Researcher: An aspartate juts from a helix at this site, with aromatic side chains and more acidic ones around it. The target is a Barstar family protein from Intrasporangiaceae, and the design is a 65-residue minibinder.

Target sequence: MTTVLGPDTEIAPLVRSLRADGRVDLVPAGIDKAETLARFGEALGFPDWYGLNYDAMFDCLLQHVHGVDGVVHLVWDGTAPLRAEHPDVYEMVLRILGDAEEEKPHLRVTVVDR

Starting binder: MKLTPKERKRAYRLLDYAIAGDPDAPSQKPFAEASPEERRAILRYYIKLRPKYAALFRALLEEVP

Predicted starting complex, target first:
Amino acid sequence: MTTVLGPDTEIAPLVRSLRADGRVDLVPAGIDKAETLARFGEALGFPDWYGLNYDAMFDCLLQHVHGVDGVVHLVWDGTAPLRAEHPDVYEMVLRILGDAEEEKPHLRVTVVDR
Amino acid sequence: MKLTPKERKRAYRLLDYAIAGDPDAPSQKPFAEASPEERRAILRYYIKLRPKYAALFRALLEEVP
């Protein structure tokens, strides 16, 4: 289940806390669909065949966490502008992240709504 | 080929994600809510556009009544 934290969240303490329990992947939100999809690919090192679309993002995310030993914390930070300007993109990415958590129990997603 | 429940669930997810990003998709409904004719149209459309998933989508197409 995806955790959503509010605008008062301090990223450095959050990341430090999560690192005690597993690795942390930090993904900054984009301002629109294209930038958001690109930021996931850049932050998580998606392969060259990543087509910058929602279905490719899901597939690449599952591959990224596949075989990782221990908990993987994915922090999607700075989502408030995206949610305000492109709520459909925000909701679809949130859906994809939640679905990935369901398929990969060692993946833990935290969204920081700031 | 016969889809396991897990493969079918994944196919439904991949289709819904693709549809969400594609205003030209033959139907904008969640795949599970689409009629048999809409499902066939969606699947034939994405078999061409997603070669990586074509075998999976062809297997799902065979299940449409």
């Amino acid at each position: 289940m995806t955790t959503v934290l509010g605008p008062d969240t301090e990223i450095a303490p959050l990341v430090r806390s999560l690192r005690a329990d597993g690795r942390v992947d930090l993904v900054p939100a984009g301002i629109d669909k294209a930038e958001t999809l690109a930021r996931f690919g850049e932050a998580l090192g998606f392969p060259d065949w990543y087509g910058l679309n929602y279905d490719a993002m899901f597939d690449c995310l599952l591959q990224h966490v596949h075989g990782v030993d221990g908990v993987v914390h994915l922090v999607w930070d700075g989502t408030a502008p995206l949610r305000a300007e492109h709520p459909d993109v925000y909701e679809m990415v949130l859906r994809i992240l939640g679905d990935a958590e369901e398929e990969k129990p060692h993946l833990r997603v935290t969204v920081v709504d700031r | 080929m016969k889809l396991t429940p897990k493969e079918r669930k994944r196919a439904y997810r991949l289709l819904d994600y693709a549809i969400a990003g594609d205003p030209d998709a033959p139907s904008q409904k969640p795949f599970a809510e689409a009629s048999p004719e809409e499902r066939r149209a969606i699947l034939r459309y994405y078999i061409k556009l997603r070669p990586k998933y074509a075998a999976l989508f062809r297997a799902l197409l065979e299940e449409v009544p």

How do they meet?

Modeller: Every structure here is predicted, and every change in binding is computed from those structures rather than measured. That aspartate, the target's D55, touches binder residues L14, Y17, R50 and Y53. The binder's first helix lays Y17 across a hydrophobic patch and points basic side chains at the target's D59, D99, E102 and E103. Each variant is compared with the parent, the best design so far.

Researcher: In the binder's third helix, K52 rests against the target's W49 and forms a salt bridge with D59. What does K52M do?

Modeller: Predicted affinity decreases. Methionine only grazes W49 and cannot pair with D59, losses that probably outweigh new packing of the binder's Y53 against D59.

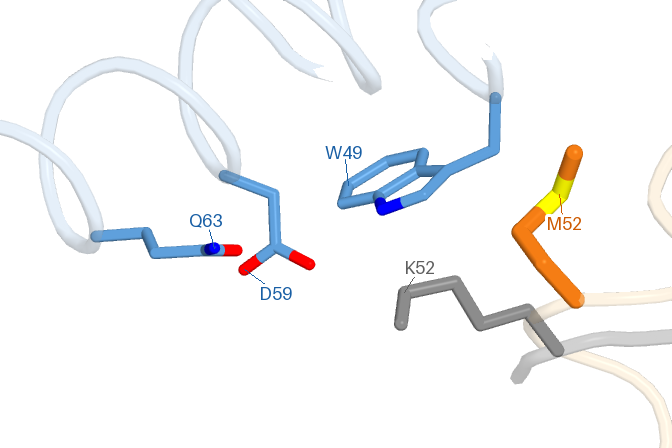
K52M is shown with the old side chain gray, the new one orange, and target residues W49, D59 and Q63 blue. In every panel, a dashed line is a polar contact in that particular model; only those that persist from model to model count as bonds in the text.

Researcher: And A20I, where the first helix sets an alanine against the target's Y54 and M92?

Modeller: It ranks far lower, and no reliable binding arrangement emerges. A larger side chain may keep the helix from seating closely.

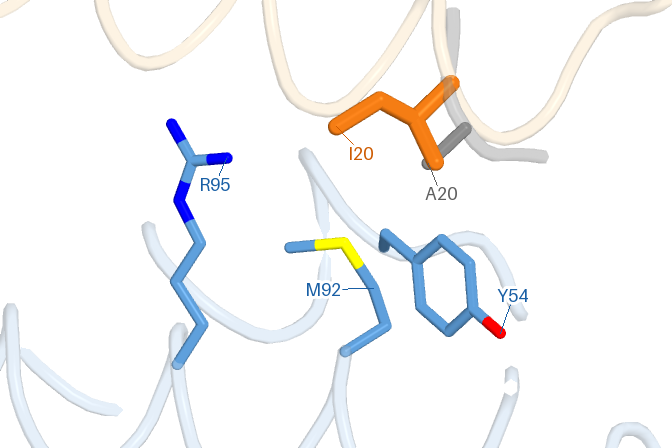
A20I is shown with target residues Y54, M92 and R95.

Researcher: The binder's loop residue R50 lies against the target's D55 and pairs with its charge. What about R50A?

Modeller: Computed binding goes down sharply, leaving the binder's placement uncertain. The likely cause is that alanine has neither the charge nor the reach for D55.

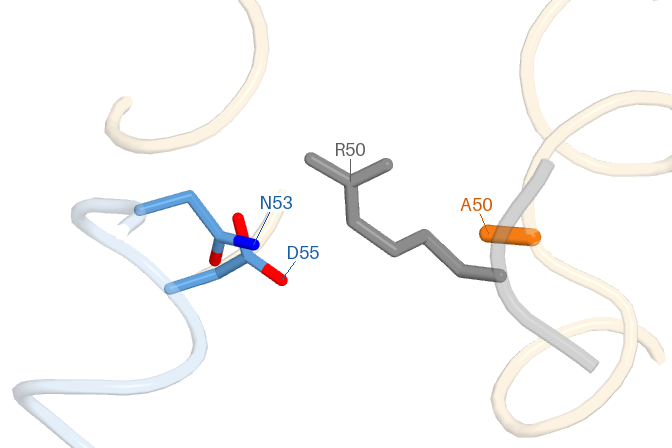
R50A appears beside target residues N53 and D55.

Researcher: L14, on the first helix, also touches the target's D55. How does L14R fare?

Modeller: It ranks about the same, so the parent stays. Arginine forms salt bridges with D55 and D59, hydrogen bonds to the D55 backbone, and contacts F58. However, the binder's R10 loses D59, R50 loses its packing on D55, and G21 loses its backbone hydrogen bond to the target's K33. Gains and losses seem to cancel.

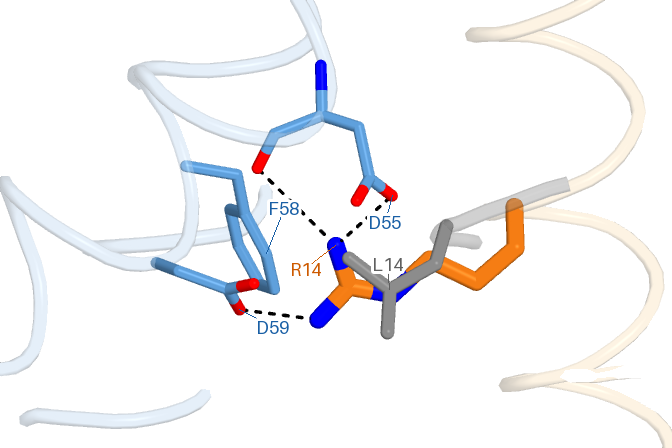
L14R is drawn with target residues D55, F58 and D59.

Researcher: What if that leucine beside D55 becomes histidine, L14H?

Modeller: The calculation disfavors it. Histidine meets the target's D55 and F58 and hydrogen bonds to D59, but the binder's R13 loses its salt bridges to D99 and E102, and K52 leaves W49. The cost may lie in those disturbed contacts.

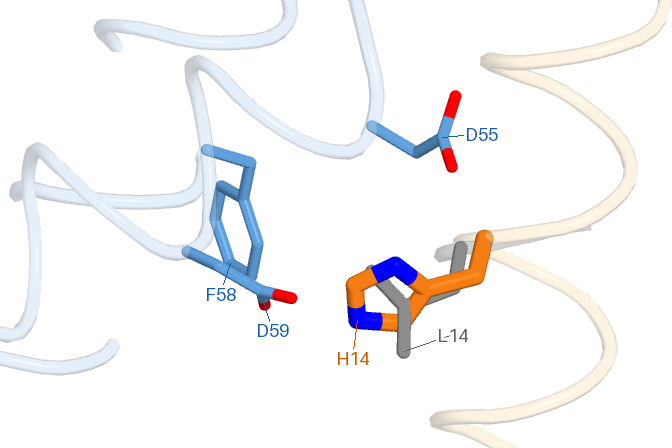
L14H is drawn with target residues D55, F58 and D59.

Researcher: R50K swaps the arginine against the target's D55 for another basic residue. What happens?

Modeller: Predicted affinity decreases. Lysine keeps the salt bridge but loses the packing, which suggests that arginine's broad, flat end supplies more than charge.

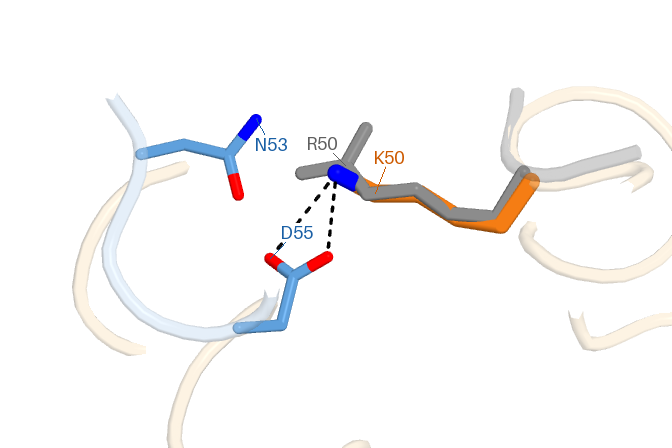
R50K appears beside target residues N53 and D55.

Researcher: On the first helix, R13 lies along the target's D99 and forms salt bridges with D99, E102 and E103. What comes of R13Y?

Modeller: It is strongly disfavored by the calculation, with no dependable model of the complex. Neutral tyrosine presumably cannot replace a positive charge amid those carboxylates.

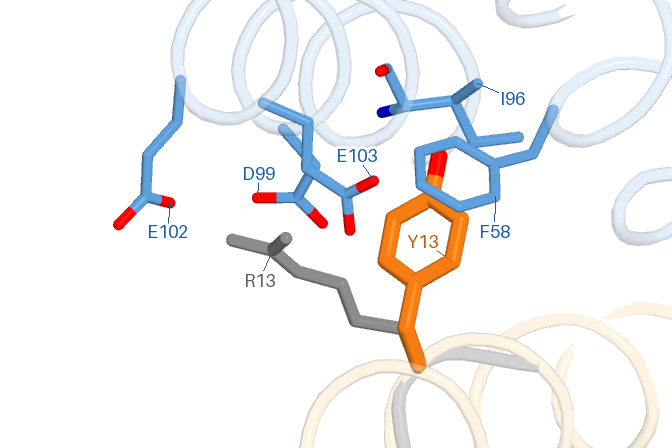
R13Y is laid onto the parent's pose, with target residues F58, I96, D99, E102 and E103.

Researcher: A18, on the same helix, only brushes the target's D55. And A18K?

Modeller: Computed binding goes down steeply, and the binder has no well-defined position. Although the charge suits D55, there may be too little room for lysine.

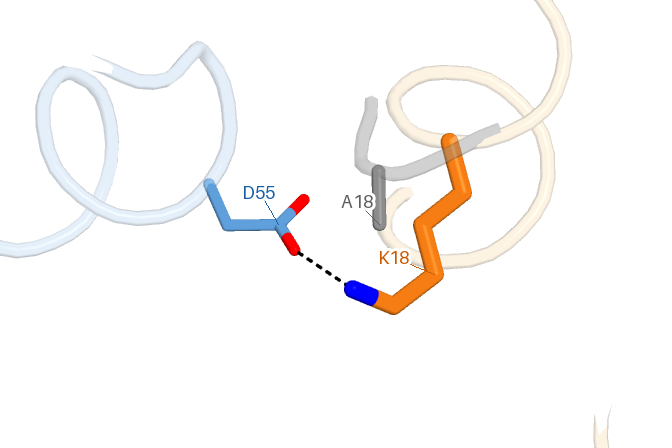
A18K is shown next to target residue D55.

Researcher: How about R50W, putting tryptophan where the loop's arginine pairs with the target's D55?

Modeller: That variant ranks far lower and yields no trustworthy pose. Taken with alanine and lysine, it suggests that this position needs both positive charge and arginine's shape.

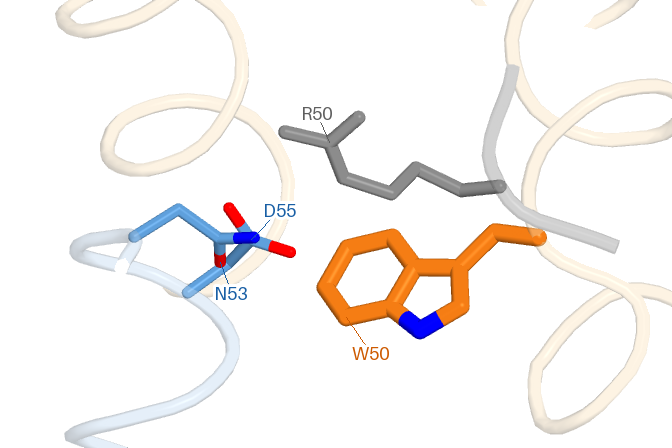
R50W appears beside target residues N53 and D55.

Researcher: Y53, in the third helix, leans on the target's D55 and hydrogen bonds to D59. What does Y53K give?

Modeller: Predicted affinity increases, and this becomes the parent. Lysine forms a salt bridge with D59, while the binder's R10 and K52 give theirs up. R10 pairs with the target's E103 instead, and the binder's A18 settles against D55. A cation probably suits this acidic spot better than a hydroxyl, and the rearrangement may help too.

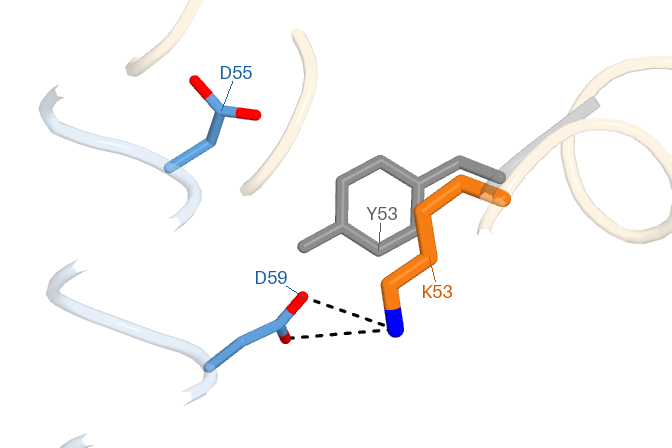
Y53K is shown with target residues D55 and D59.

Researcher: Q28 sits in a binder loop, with no lasting contact to the target. What about Q28K?

Modeller: It ranks higher and joins Y53K in the parent. Lysine makes no persistent contact either, so contacts do not explain the gain. Longer-range attraction to the acidic target is one possibility.

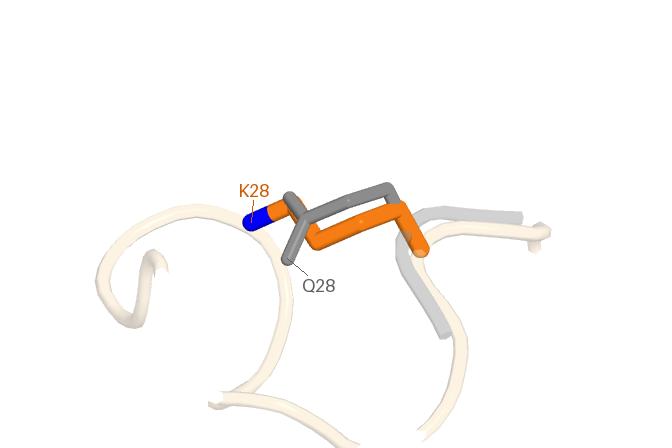
Q28K is shown with no target residue near enough to draw.

Researcher: The binder's A18 now rests on the target's D55. How does A18Y do?

Modeller: Predicted affinity decreases greatly, and no convincing complex emerges. As with lysine, crowding is the likely problem.

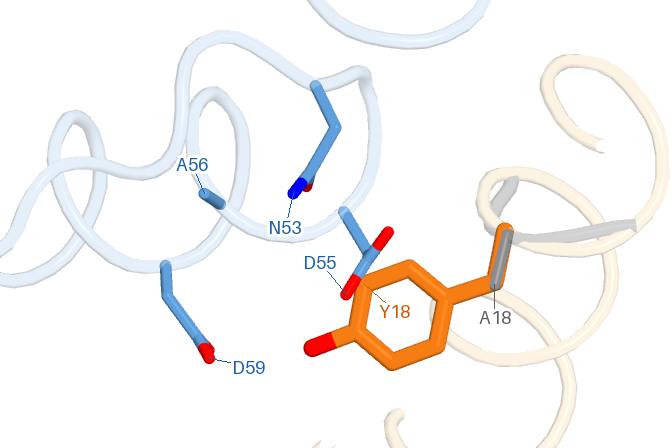
A18Y is laid onto the parent's pose, with target residues N53, D55, A56 and D59.

Researcher: In this parent, A20 touches the target's M92. And A20L?

Modeller: It ranks far lower. Leucine still touches M92, and the binder's R13 gains contact with F58, so the contacts offer no clear cause. Together with isoleucine, it points to a preference for a small residue.

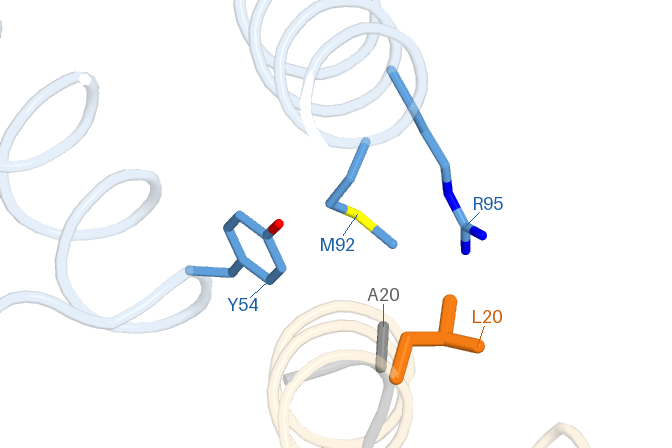
A20L is shown with target residues Y54, M92 and R95.

Researcher: The binder's Y17 nestles among the target's Y54, D55, F58, M92, I96 and D99, and hydrogen bonds to D99. What follows from Y17Q?

Modeller: Computed binding goes down a long way, with no reliable placement. Glutamine can hydrogen bond, but it probably cannot cover the hydrophobic patch as the ring does.

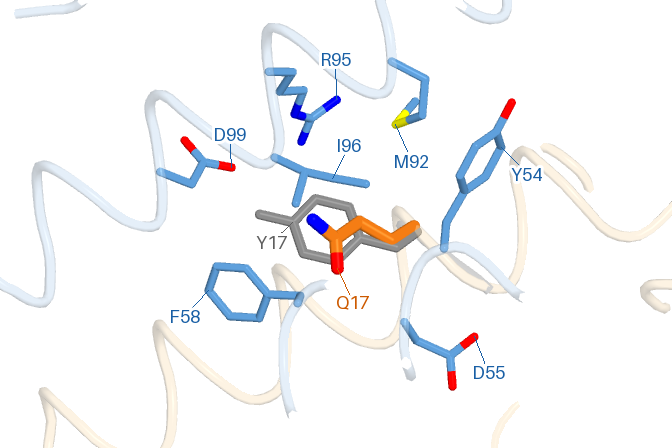
Y17Q is laid onto the parent's pose, with target residues Y54, D55, F58, M92, R95, I96 and D99.

Researcher: L14 now contacts the target's D55 and F58. What does L14R do in this parent?

Modeller: Here it is heavily disfavored by the calculation. Arginine makes the same contacts as before, while the binder's A18 and R50 lose their packing on D55 and G21 loses its bond to K33. With the binder's K53 already serving D55 and D59, another cation may simply compete. An edit that is neutral in one parent can be costly in another.

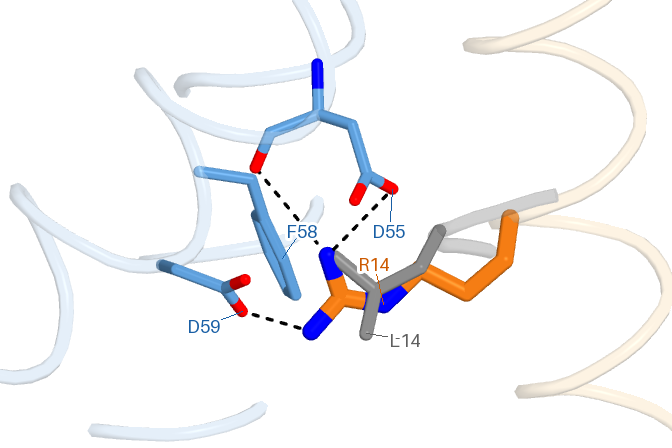
L14R is drawn with target residues D55, F58 and D59.

Researcher: And L14F, placing an aromatic ring where that leucine meets D55 and F58?

Modeller: Predicted affinity decreases. Phenylalanine lies against the target's D55 and D59 and leaves F58. The binder also loses R50's packing and K53's salt bridge at D55, along with G21's bond to K33. The ring may be displacing its neighbors.

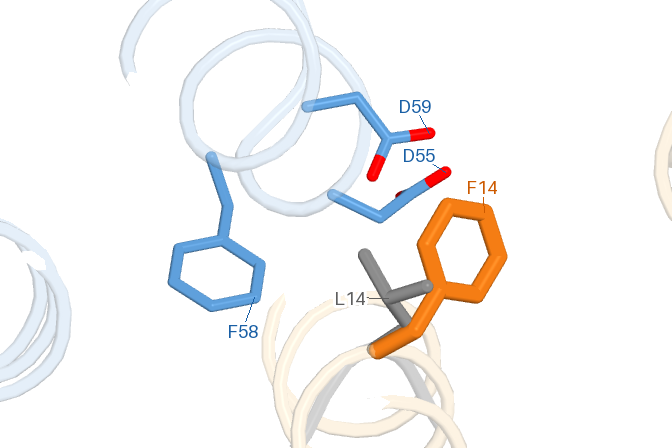
L14F is drawn with target residues D55, F58 and D59.

Researcher: Which design comes out best overall?

Modeller: Y53K+Q28K, which ranks far higher than the start and has a confidently predicted interface.

Final sequence: MKLTPKERKRAYRLLDYAIAGDPDAPSKKPFAEASPEERRAILRYYIKLRPKKAALFRALLEEVP

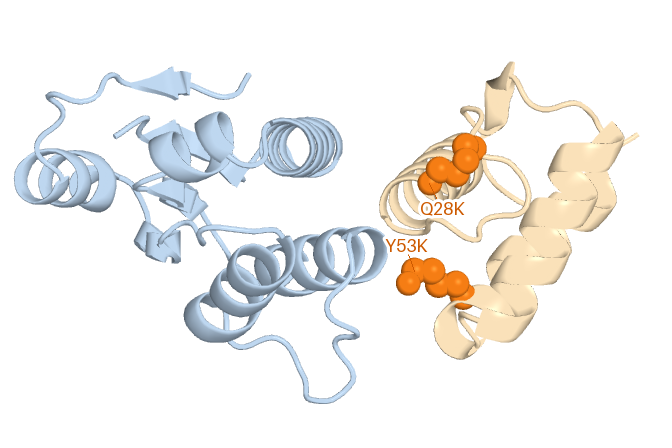
The final complex is shown with the target pale blue, the binder pale orange, and the Y53K+Q28K side chains as orange spheres.

Researcher: So what does this target want from a binder?

Modeller: The predictions favor an aromatic anchor surrounded by well-placed positive charges. On the binder, that means tyrosine at 17 for the hydrophobic patch, arginine at 13 for the target's D99, E102 and E103, and arginine at 50 for D55. Lysine is favored at 53, where it pairs with D55 and D59 in the final design, at 52 over methionine, and at 28, outside the direct contacts.

They also favor keeping the binder's A18 and A20 small and leaving leucine at 14. The edits to avoid enlarge those positions, remove the anchoring ring, or strip charge from the key arginines. Extra salt bridges around D55 bring no predicted gain when they displace contacts already there.